Student: The target is the uncharacterized protein YqbR from Bacillus subtilis: MRLSEAIKHLAVRAVDSESPVDILPAEVVSVSPVEIRLNENDKLIIPADLIIVPKRLRAGEEALNTGERVMIVSLKGGQSFFILDKI

The starting antibody Fv is: VH: QVQLVQSGAEVKKPGSSVKVSCKASGYGFIVGAIHWVRQAPGQGLEWMGEIATLEDETDYNQRFKGRVTITADESTSTAYMELSSLRSEDTAVYYCARPGPIAGRPFEIWGQGTLVTVSS VL: DIVMTQTPLSLSVTPGQPASISCRSSQSLLNSNGRTFLHWYLQKPGQSPQLLIYEVSKRFSGVPDRFSGSGSGTDFTLKISRVEAEDVGVYYCMQTFEDPYTFGQGTKLEIK

Modelled complex:
């Protein structure tokens, strides 16, 4: 799926749920399980069970790796997070 | 606790279709992908395909292209696998499975399986 | 398709003795970032498969430490340091490097 199509799909779901959506950069801090940090000076680590990883980044050649920077969508006011792509 | 609960066993005739359901409970259905894997009696495991529920995208094993359709209904947190033009070789237990939200971890949660018997 | 070949297909082990199962893939499962997408499952009699080891060597939550995985590229091994009665079942390797995901043929482990 192209990034633009993923953004459109998520935007429609956000409107349908009447929940705010934020698009934020993050850093991958582990991959088994996947965990992310929202900024370098924040000790907040988002645990894997709140993170949705698209198929292209879950496994194979394009799989996420520790230290990579990603763009994420924060859903339902920070209750879940979707990784859009590497940056 | 996340659970995948599948529909009951079915007996089908050759040439017909079967539609197996897989209902997710626990955390939200939209938060993952649902995979389908089958196992013929006394045989190994065979991946059939998946639906990525948030992206609303499907991927199929080419062996089943044209005969398998995987769908999802967010309102009921249920995924479906329909296999058409059934043959006796399609007799198998059909499992749904999902990864957790974790990159690199494959199917960690499995449904109980649905036996589909195809006989004339 | 990536072909996954397991050996042996059947294994009979005295309780308390070690067991070793080999899995070979028809192409490398290693990506350019050093991750390898090879996993091991156990299907106990009458049950759905359960995840044992992911990414070659990482034990899934609740899996006893007598299970270990090793290997690289195309050659992988699952070891059980001391087989117990509860370890009976069929062991499968599986790759998620590329579609379609594929399993080995399975290795049936029995207690003799």
């Amino acid at each position: 799926m192209r990034l633009s199509e993923a953004i459109k799909h998520l935007a429609v779901r956000a409107v349908d749920s009447e929940s705010p959506v934020d698009i934020l950069p993050a850093e991958v801090v582990s991959v088994s399980p996947v965990e992310i940090r929202l900024n370098e000076n924040d000790k907040l680590i988002i645990p894997a069970d709140l993170i949705i990883v698209p198929k292209r980044l879950r496994a194979g050649e394009e799989a996420l790796n520790t230290g990579e920077r990603v763009m994420i969508v924060s859903l339902k006011g920070g209750q879940s997070f979707f990784i859009l792509d590497k940056i | 606790q996340v659970q995948l609960v599948q529909s009951g066993a079915e007996v089908k005739k050759p040439g017909s279709s079967v539609k197996v359901s897989c209902k997710a409970s626990g955390y939200g259905f939209i938060v993952g992908a649902i995979h389908w894997v089958r196992q013929a009696p006394g045989q190994g495991l065979e991946w059939m395909g998946e639906i990525a529920t948030l992206e609303d995208e499907t991927d199929y094993n080419q062996r089943f292209k044209g005969r398998v359709t995987i769908t999802a209904d967010e309102s009921t947190s249920t995924a479906y696998m329909e296999l058409s033009s059934l043959r006796s070789e399609d007799t198998a237990v059909y499992y749904c499975a999902r990864p957790g939200p974790i990159a690199g971890r494959p199917f960690e949660i499995w449904g109980q399986g649905t036996l589909v018997t195809v006989s004339s | 398709d990536i072909v996954m070949t397991q050996t042996p297909l059947s294994l009979s082990v005295t309780p308390g003795q070690p067991a070793s199962i080999s899995c070979r893939s028809s192409q490398s499962l290693l990506n350019s970032n050093g991750r390898t997408f090879l996993h091991w499952y156990l299907q106990k009699p009458g049950q759905s498969p359960q995840l044992l080891i992911y990414e070659v060597s990482k034990r899934f939550s609740g899996v006893p430490d007598r299970f270990s995985g090793s290997g690289s590229g195309t050659d992988f091994t699952l070891k059980i340091s001391r087989v117990e009665a509860e370890d009976v079942g069929v062991y499968y390797c599986m790759q998620t490097f590329e579609d379609p995901y594929t399993f080995g043929q399975g290795t049936k482990l029995e207690i003799k």

Tutor: Every structure and binding outcome here comes from computation, not experiment.

Student: Numbering each chain sequentially, round one puts heavy-chain tyrosine in place of Leu54, glycine in place of Asp56 and alanine in place of Pro101. Is this predicted to bind better?

Tutor: Yes, predicted better, and it becomes the working design. In CDR-H2, tyrosine keeps leucine's contacts with target Leu10, Ile52 and Phe82, adds Leu75 and Arg13, and hydrogen-bonds to Arg13 through its backbone. The ring plausibly fills this largely hydrophobic patch better, though no mutation is tested alone. Gly56 makes no lasting contact, and Ala101 loses proline's packing against target Asp49.

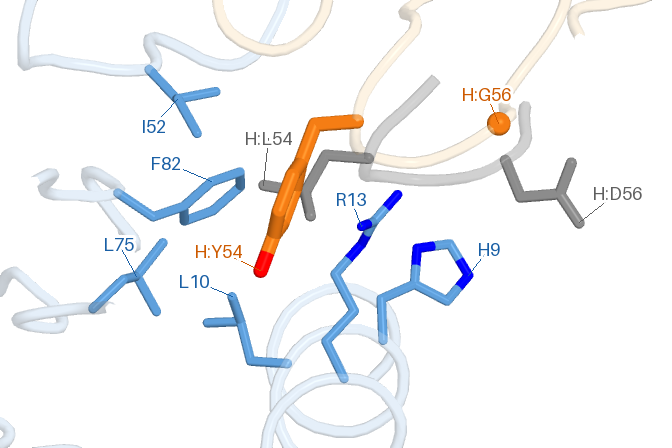
Heavy-chain tyrosine in place of Leu54 and glycine in place of Asp56, old side chains gray and new orange, with target Arg13, Ile52 and Phe82 in blue. Each close-up shows one of several predicted models, with close polar atoms joined by dashes; the text follows the consensus of the predictions, so the two can differ.

Student: Next come heavy-chain phenylalanine in place of Tyr54, isoleucine in place of Glu55 and glycine in place of Ala103. True or false: recognition would suffer?

Tutor: False; predicted recognition stays steady, and the working design stands. Phe54 loses target Leu10 and Arg13, and Ile55 loses Met1 and Phe82. A new backbone hydrogen bond between heavy-chain Ile102 and target Val34 may compensate.

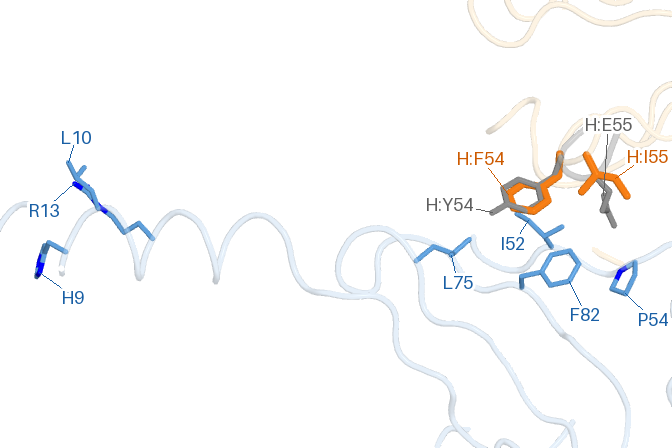
Heavy-chain phenylalanine in place of Tyr54 and isoleucine in place of Glu55, with target Ile52 and Phe82.

Student: Do heavy-chain glycine in place of Tyr54, leucine in place of Glu55 and valine in place of Ile102 tighten the hold?

Tutor: Seemingly not; the predicted grip loosens. Leu55 adds target His9 and Leu10, and Val102 preserves isoleucine's contacts, but Gly54 surrenders all the ring's packing, which is the likely cost.

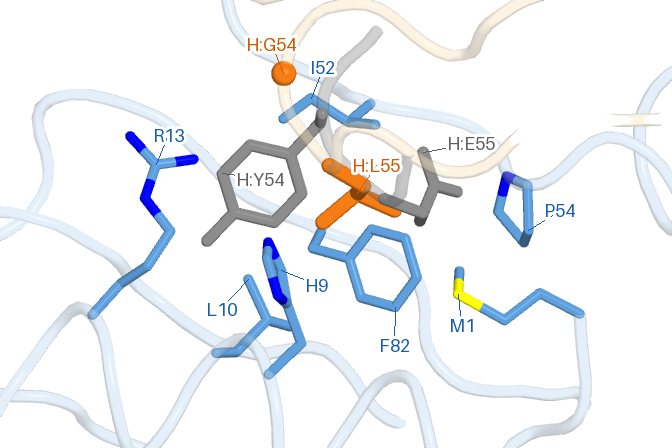
Heavy-chain glycine in place of Tyr54 and leucine in place of Glu55, with target His9 and Leu10.

Student: Are heavy-chain phenylalanine in place of Tyr54, isoleucine in place of Glu55 and asparagine in place of Ala103 an improvement?

Tutor: No, predicted worse. Only position 103 differs from round two, so glycine appears to suit this CDR-H3 site better than asparagine, even though asparagine keeps alanine's contacts and adds target Val53.

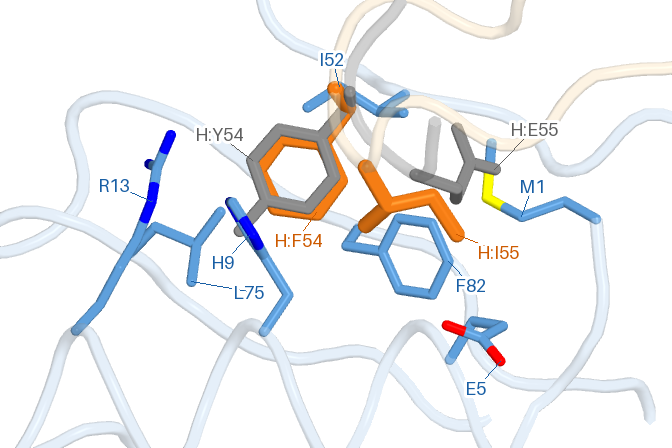
Heavy-chain phenylalanine in place of Tyr54 and isoleucine in place of Glu55, with target Met1, His9 and Phe82.

Student: Heavy-chain tyrosine in place of Gly32, glycine in place of Ala103 and serine in place of Arg105 would impair recognition. True or false?

Tutor: False; predicted recognition improves greatly, making this the working design. Gly103 trades packing against target Val34 and Arg58 for a backbone hydrogen bond with target Val31, while heavy-chain Ala101 forms another with Val34. Tyr32 in CDR-H1 only grazes the target, as does Ser105. Smaller side chains may let CDR-H3 settle against the target's backbone, but the mutations share the credit.

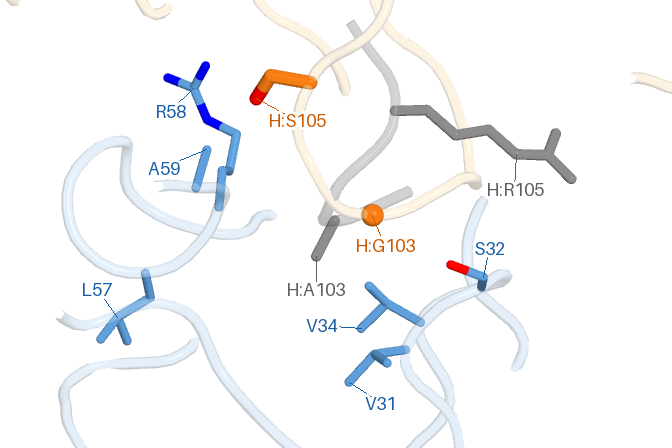
Heavy-chain glycine in place of Ala103 and serine in place of Arg105, with target Val31, Val34 and Arg58.

Student: Is the hold tighter with heavy-chain valine in place of Tyr54, plus light-chain methionine in place of Arg35 and tryptophan in place of Thr96?

Tutor: Seemingly not; the modelled grip weakens. Val54 keeps target Ile52 but loses Leu75 and Phe82. Met35 touches target Ala63 but cannot reproduce arginine's hydrogen bond to the Leu64 backbone. Trp96 resting against target Ala59 apparently does not make up for these losses.

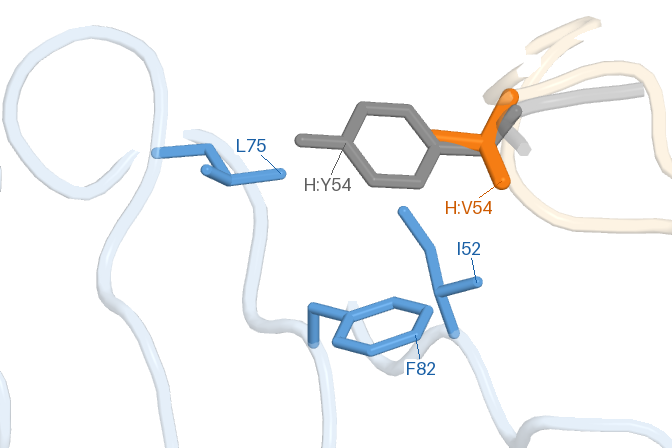
Heavy-chain valine in place of Tyr54, with target Ile52, Leu75 and Phe82.

Student: Do heavy-chain glycine in place of Tyr54 and leucine in place of Glu55, with light-chain asparagine in place of Lys58, make a better binder?

Tutor: No, predicted slightly worse. The ring's packing disappears again, perhaps partly offset by Leu55 reaching target His9 and Leu10. Asn58 gives up only a glancing contact with target Ser32.

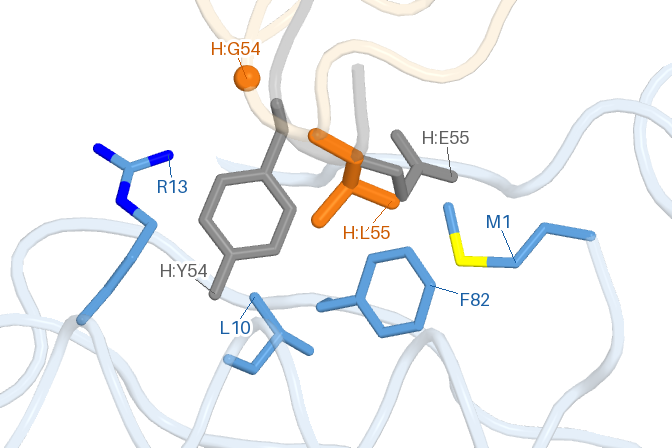
Heavy-chain glycine in place of Tyr54 and leucine in place of Glu55, old binder overlaid on the new pose, with target Leu10 and Phe82.

Student: Heavy-chain lysine in place of Tyr54, methionine in place of Glu55 and methionine in place of Gly104 would impair recognition. True or false?

Tutor: True; predicted recognition is far worse. No reliable bound arrangement emerges, so explanations are tentative. Lysine would bring charge to a hydrophobic patch, and methionine might disrupt the backbone hydrogen bond that Gly104 makes with target Arg58.

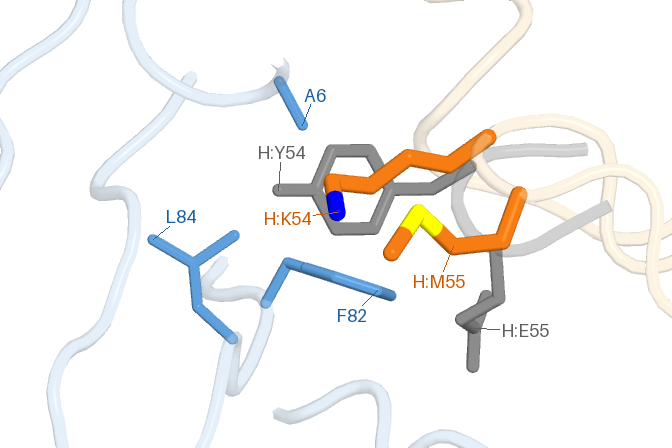
Heavy-chain lysine in place of Tyr54 and methionine in place of Glu55, old binder overlaid on the new pose, with target Ala6, Phe82 and Leu84.

Student: Do heavy-chain alanine in place of Val31, phenylalanine in place of Tyr54 and alanine in place of Gly103 strengthen the hold?

Tutor: Seemingly not; the predicted grip probably loosens. Ala31 loses valine's packing against target Asp49, yet Phe54 gains contacts and Ala103 keeps the backbone bond. The contacts do not clearly explain this result.

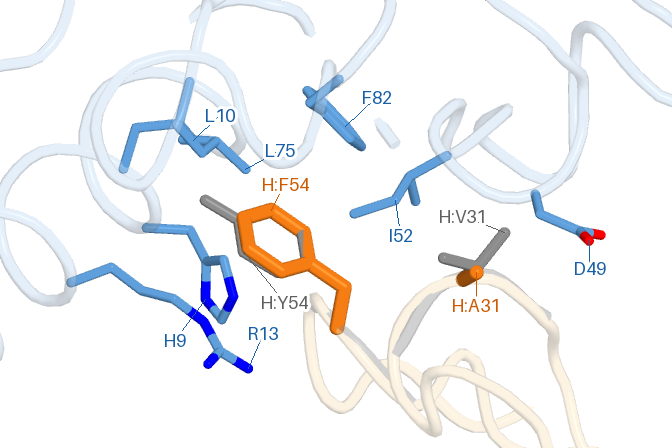
Heavy-chain alanine in place of Val31 and phenylalanine in place of Tyr54, old binder overlaid on the new pose, with target Asp49 and Ile52.

Student: Is binding better with light-chain glutamate in place of Asn33, asparagine in place of Lys58 and valine in place of Thr96?

Tutor: Yes, predicted better, and all three enter the working design. The reason is unclear: Glu33 in CDR-L1 loses hydrogen bonds and sits near like-charged target Glu68, while Asn58 and Val96 contribute little direct contact. The benefit may be indirect, since heavy-chain Tyr32 now lies against target Asp49, and heavy-chain Tyr54 against His9.

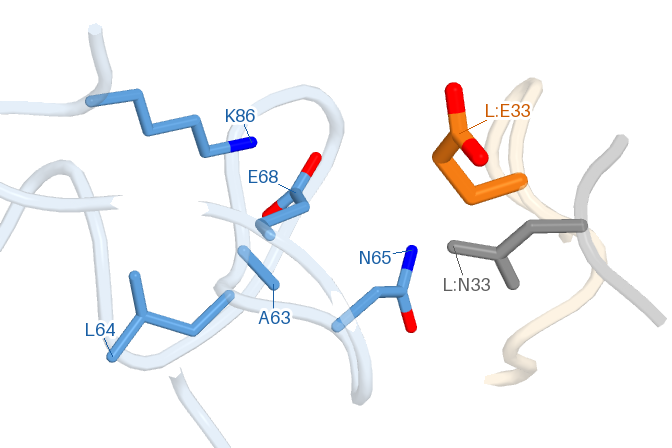
Light-chain glutamate in place of Asn33, with target Ala63, Asn65 and Glu68.

Student: Heavy-chain asparagine in place of Tyr32, phenylalanine in place of Tyr54 and alanine in place of Gly103 would impair recognition. True or false?

Tutor: True, predicted recognition is impaired. Asn32 loses tyrosine's packing and hydrogen bond with target Asp49, perhaps for lack of reach. Phe54 and Ala103 keep most contacts, but both also appear in round nine and may contribute.

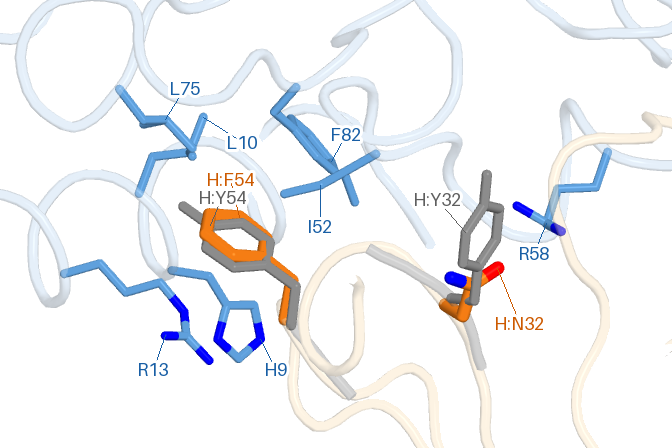
Heavy-chain asparagine in place of Tyr32 and phenylalanine in place of Tyr54, with target Ile52, Arg58 and Phe82.

Student: Do heavy-chain glycine in place of Tyr54 and phenylalanine in place of Glu55, with light-chain lysine in place of Glu33, tighten the hold?

Tutor: Seemingly not; the predicted grip stays similar, so the working design is unchanged. Phe55 reaches target His9, Ile52 and Phe82, possibly standing in for the missing ring. Lys33 forms a salt bridge with target Glu68 but approaches like-charged Lys86.

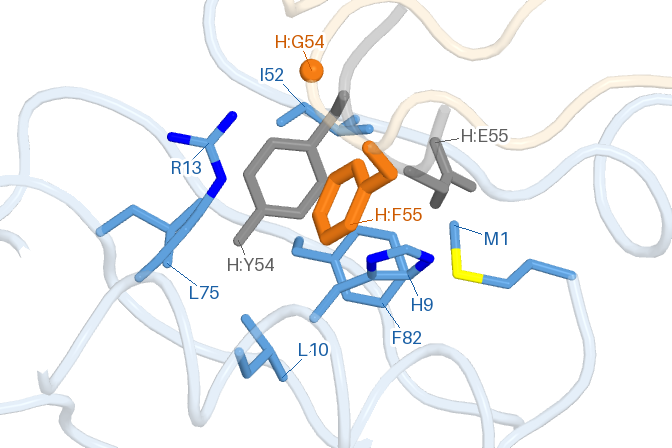
Heavy-chain glycine in place of Tyr54 and phenylalanine in place of Glu55, with target His9, Ile52 and Phe82.

Student: Does heavy-chain leucine in place of Tyr32, with light-chain leucine in place of Tyr54 and glutamate in place of Tyr101, give a better binder?

Tutor: No, predicted far worse. Leu32 lacks tyrosine's hydroxyl and loses target Asp49, while heavy-chain Tyr54 slips off target His9 and Phe82. Both light-chain positions only brush the target before and after, though their tyrosines might support neighboring loops.

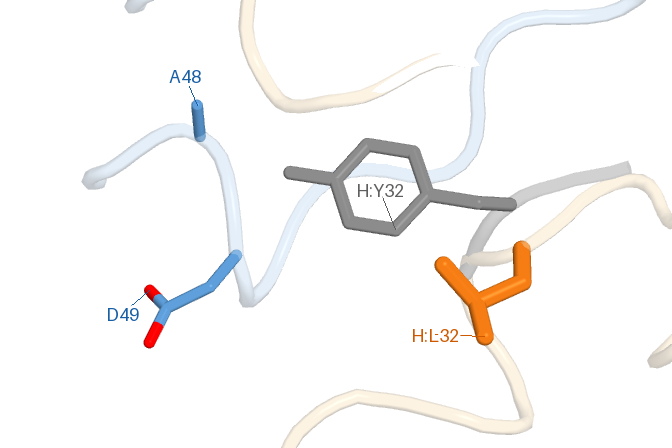
Heavy-chain leucine in place of Tyr32, with target Ala48 and Asp49.

Student: Heavy-chain alanine in place of Val31, isoleucine in place of Glu55 and aspartate in place of Ser105 would impair recognition. True or false?

Tutor: True; predicted recognition declines. Ala31 keeps target Asp49, Ile55 adds His9, and Asp105 gains a salt bridge with target Arg58. Losses elsewhere may outweigh that: heavy-chain Tyr54 no longer packs against target His9 and Phe82, nor heavy-chain Ala101 against Pro33.

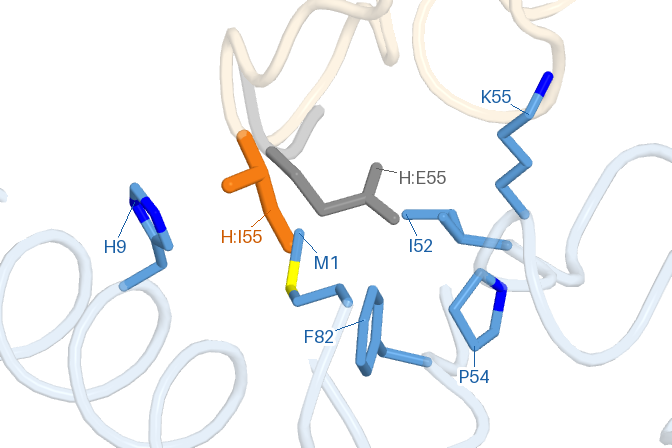
Heavy-chain isoleucine in place of Glu55, with target Met1, His9 and Phe82.

Student: Which design ranks highest overall?

Tutor: The one combining rounds one, five and ten, predicted to bind far better than the start: VH: QVQLVQSGAEVKKPGSSVKVSCKASGYGFIVYAIHWVRQAPGQGLEWMGEIATYEGETDYNQRFKGRVTITADESTSTAYMELSSLRSEDTAVYYCARPGAIGGSPFEIWGQGTLVTVSS VL: DIVMTQTPLSLSVTPGQPASISCRSSQSLLNSEGRTFLHWYLQKPGQSPQLLIYEVSNRFSGVPDRFSGSGSGTDFTLKISRVEAEDVGVYYCMQVFEDPYTFGQGTKLEIK

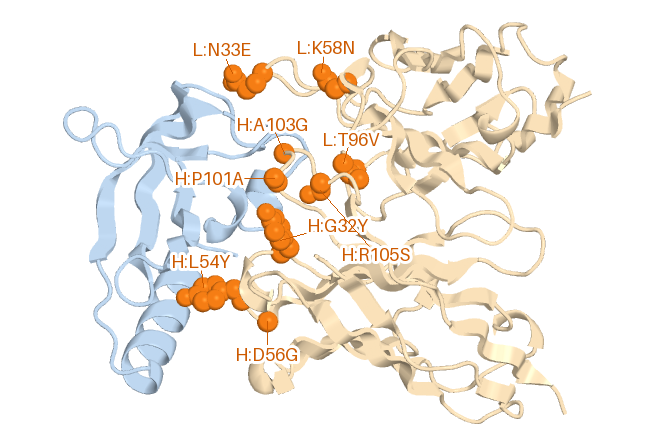
The final complex, with the target pale blue, the binder pale orange and side chains that differ from the start as orange spheres.

Student: What does this target want from a binder?

Tutor: The predictions favor tyrosine at heavy-chain 54, covering target Ile52, Leu75 and Phe82, and at heavy-chain 32, hydrogen-bonding to target Asp49. They also favor small CDR-H3 residues, with Ala101, Gly103 and Gly104 bonding to the target's backbone. Around these, heavy-chain Glu50 and light-chain Asp99, neither of them varied, pair with target Lys55, and light-chain Arg35 bonds to target Leu64.

They disfavor variants that shorten heavy-chain Tyr32, enlarge heavy-chain 103 or 104, or remove the ring at heavy-chain 54 without supplying one next door. Because the mutations come in groups, these preferences remain inferences.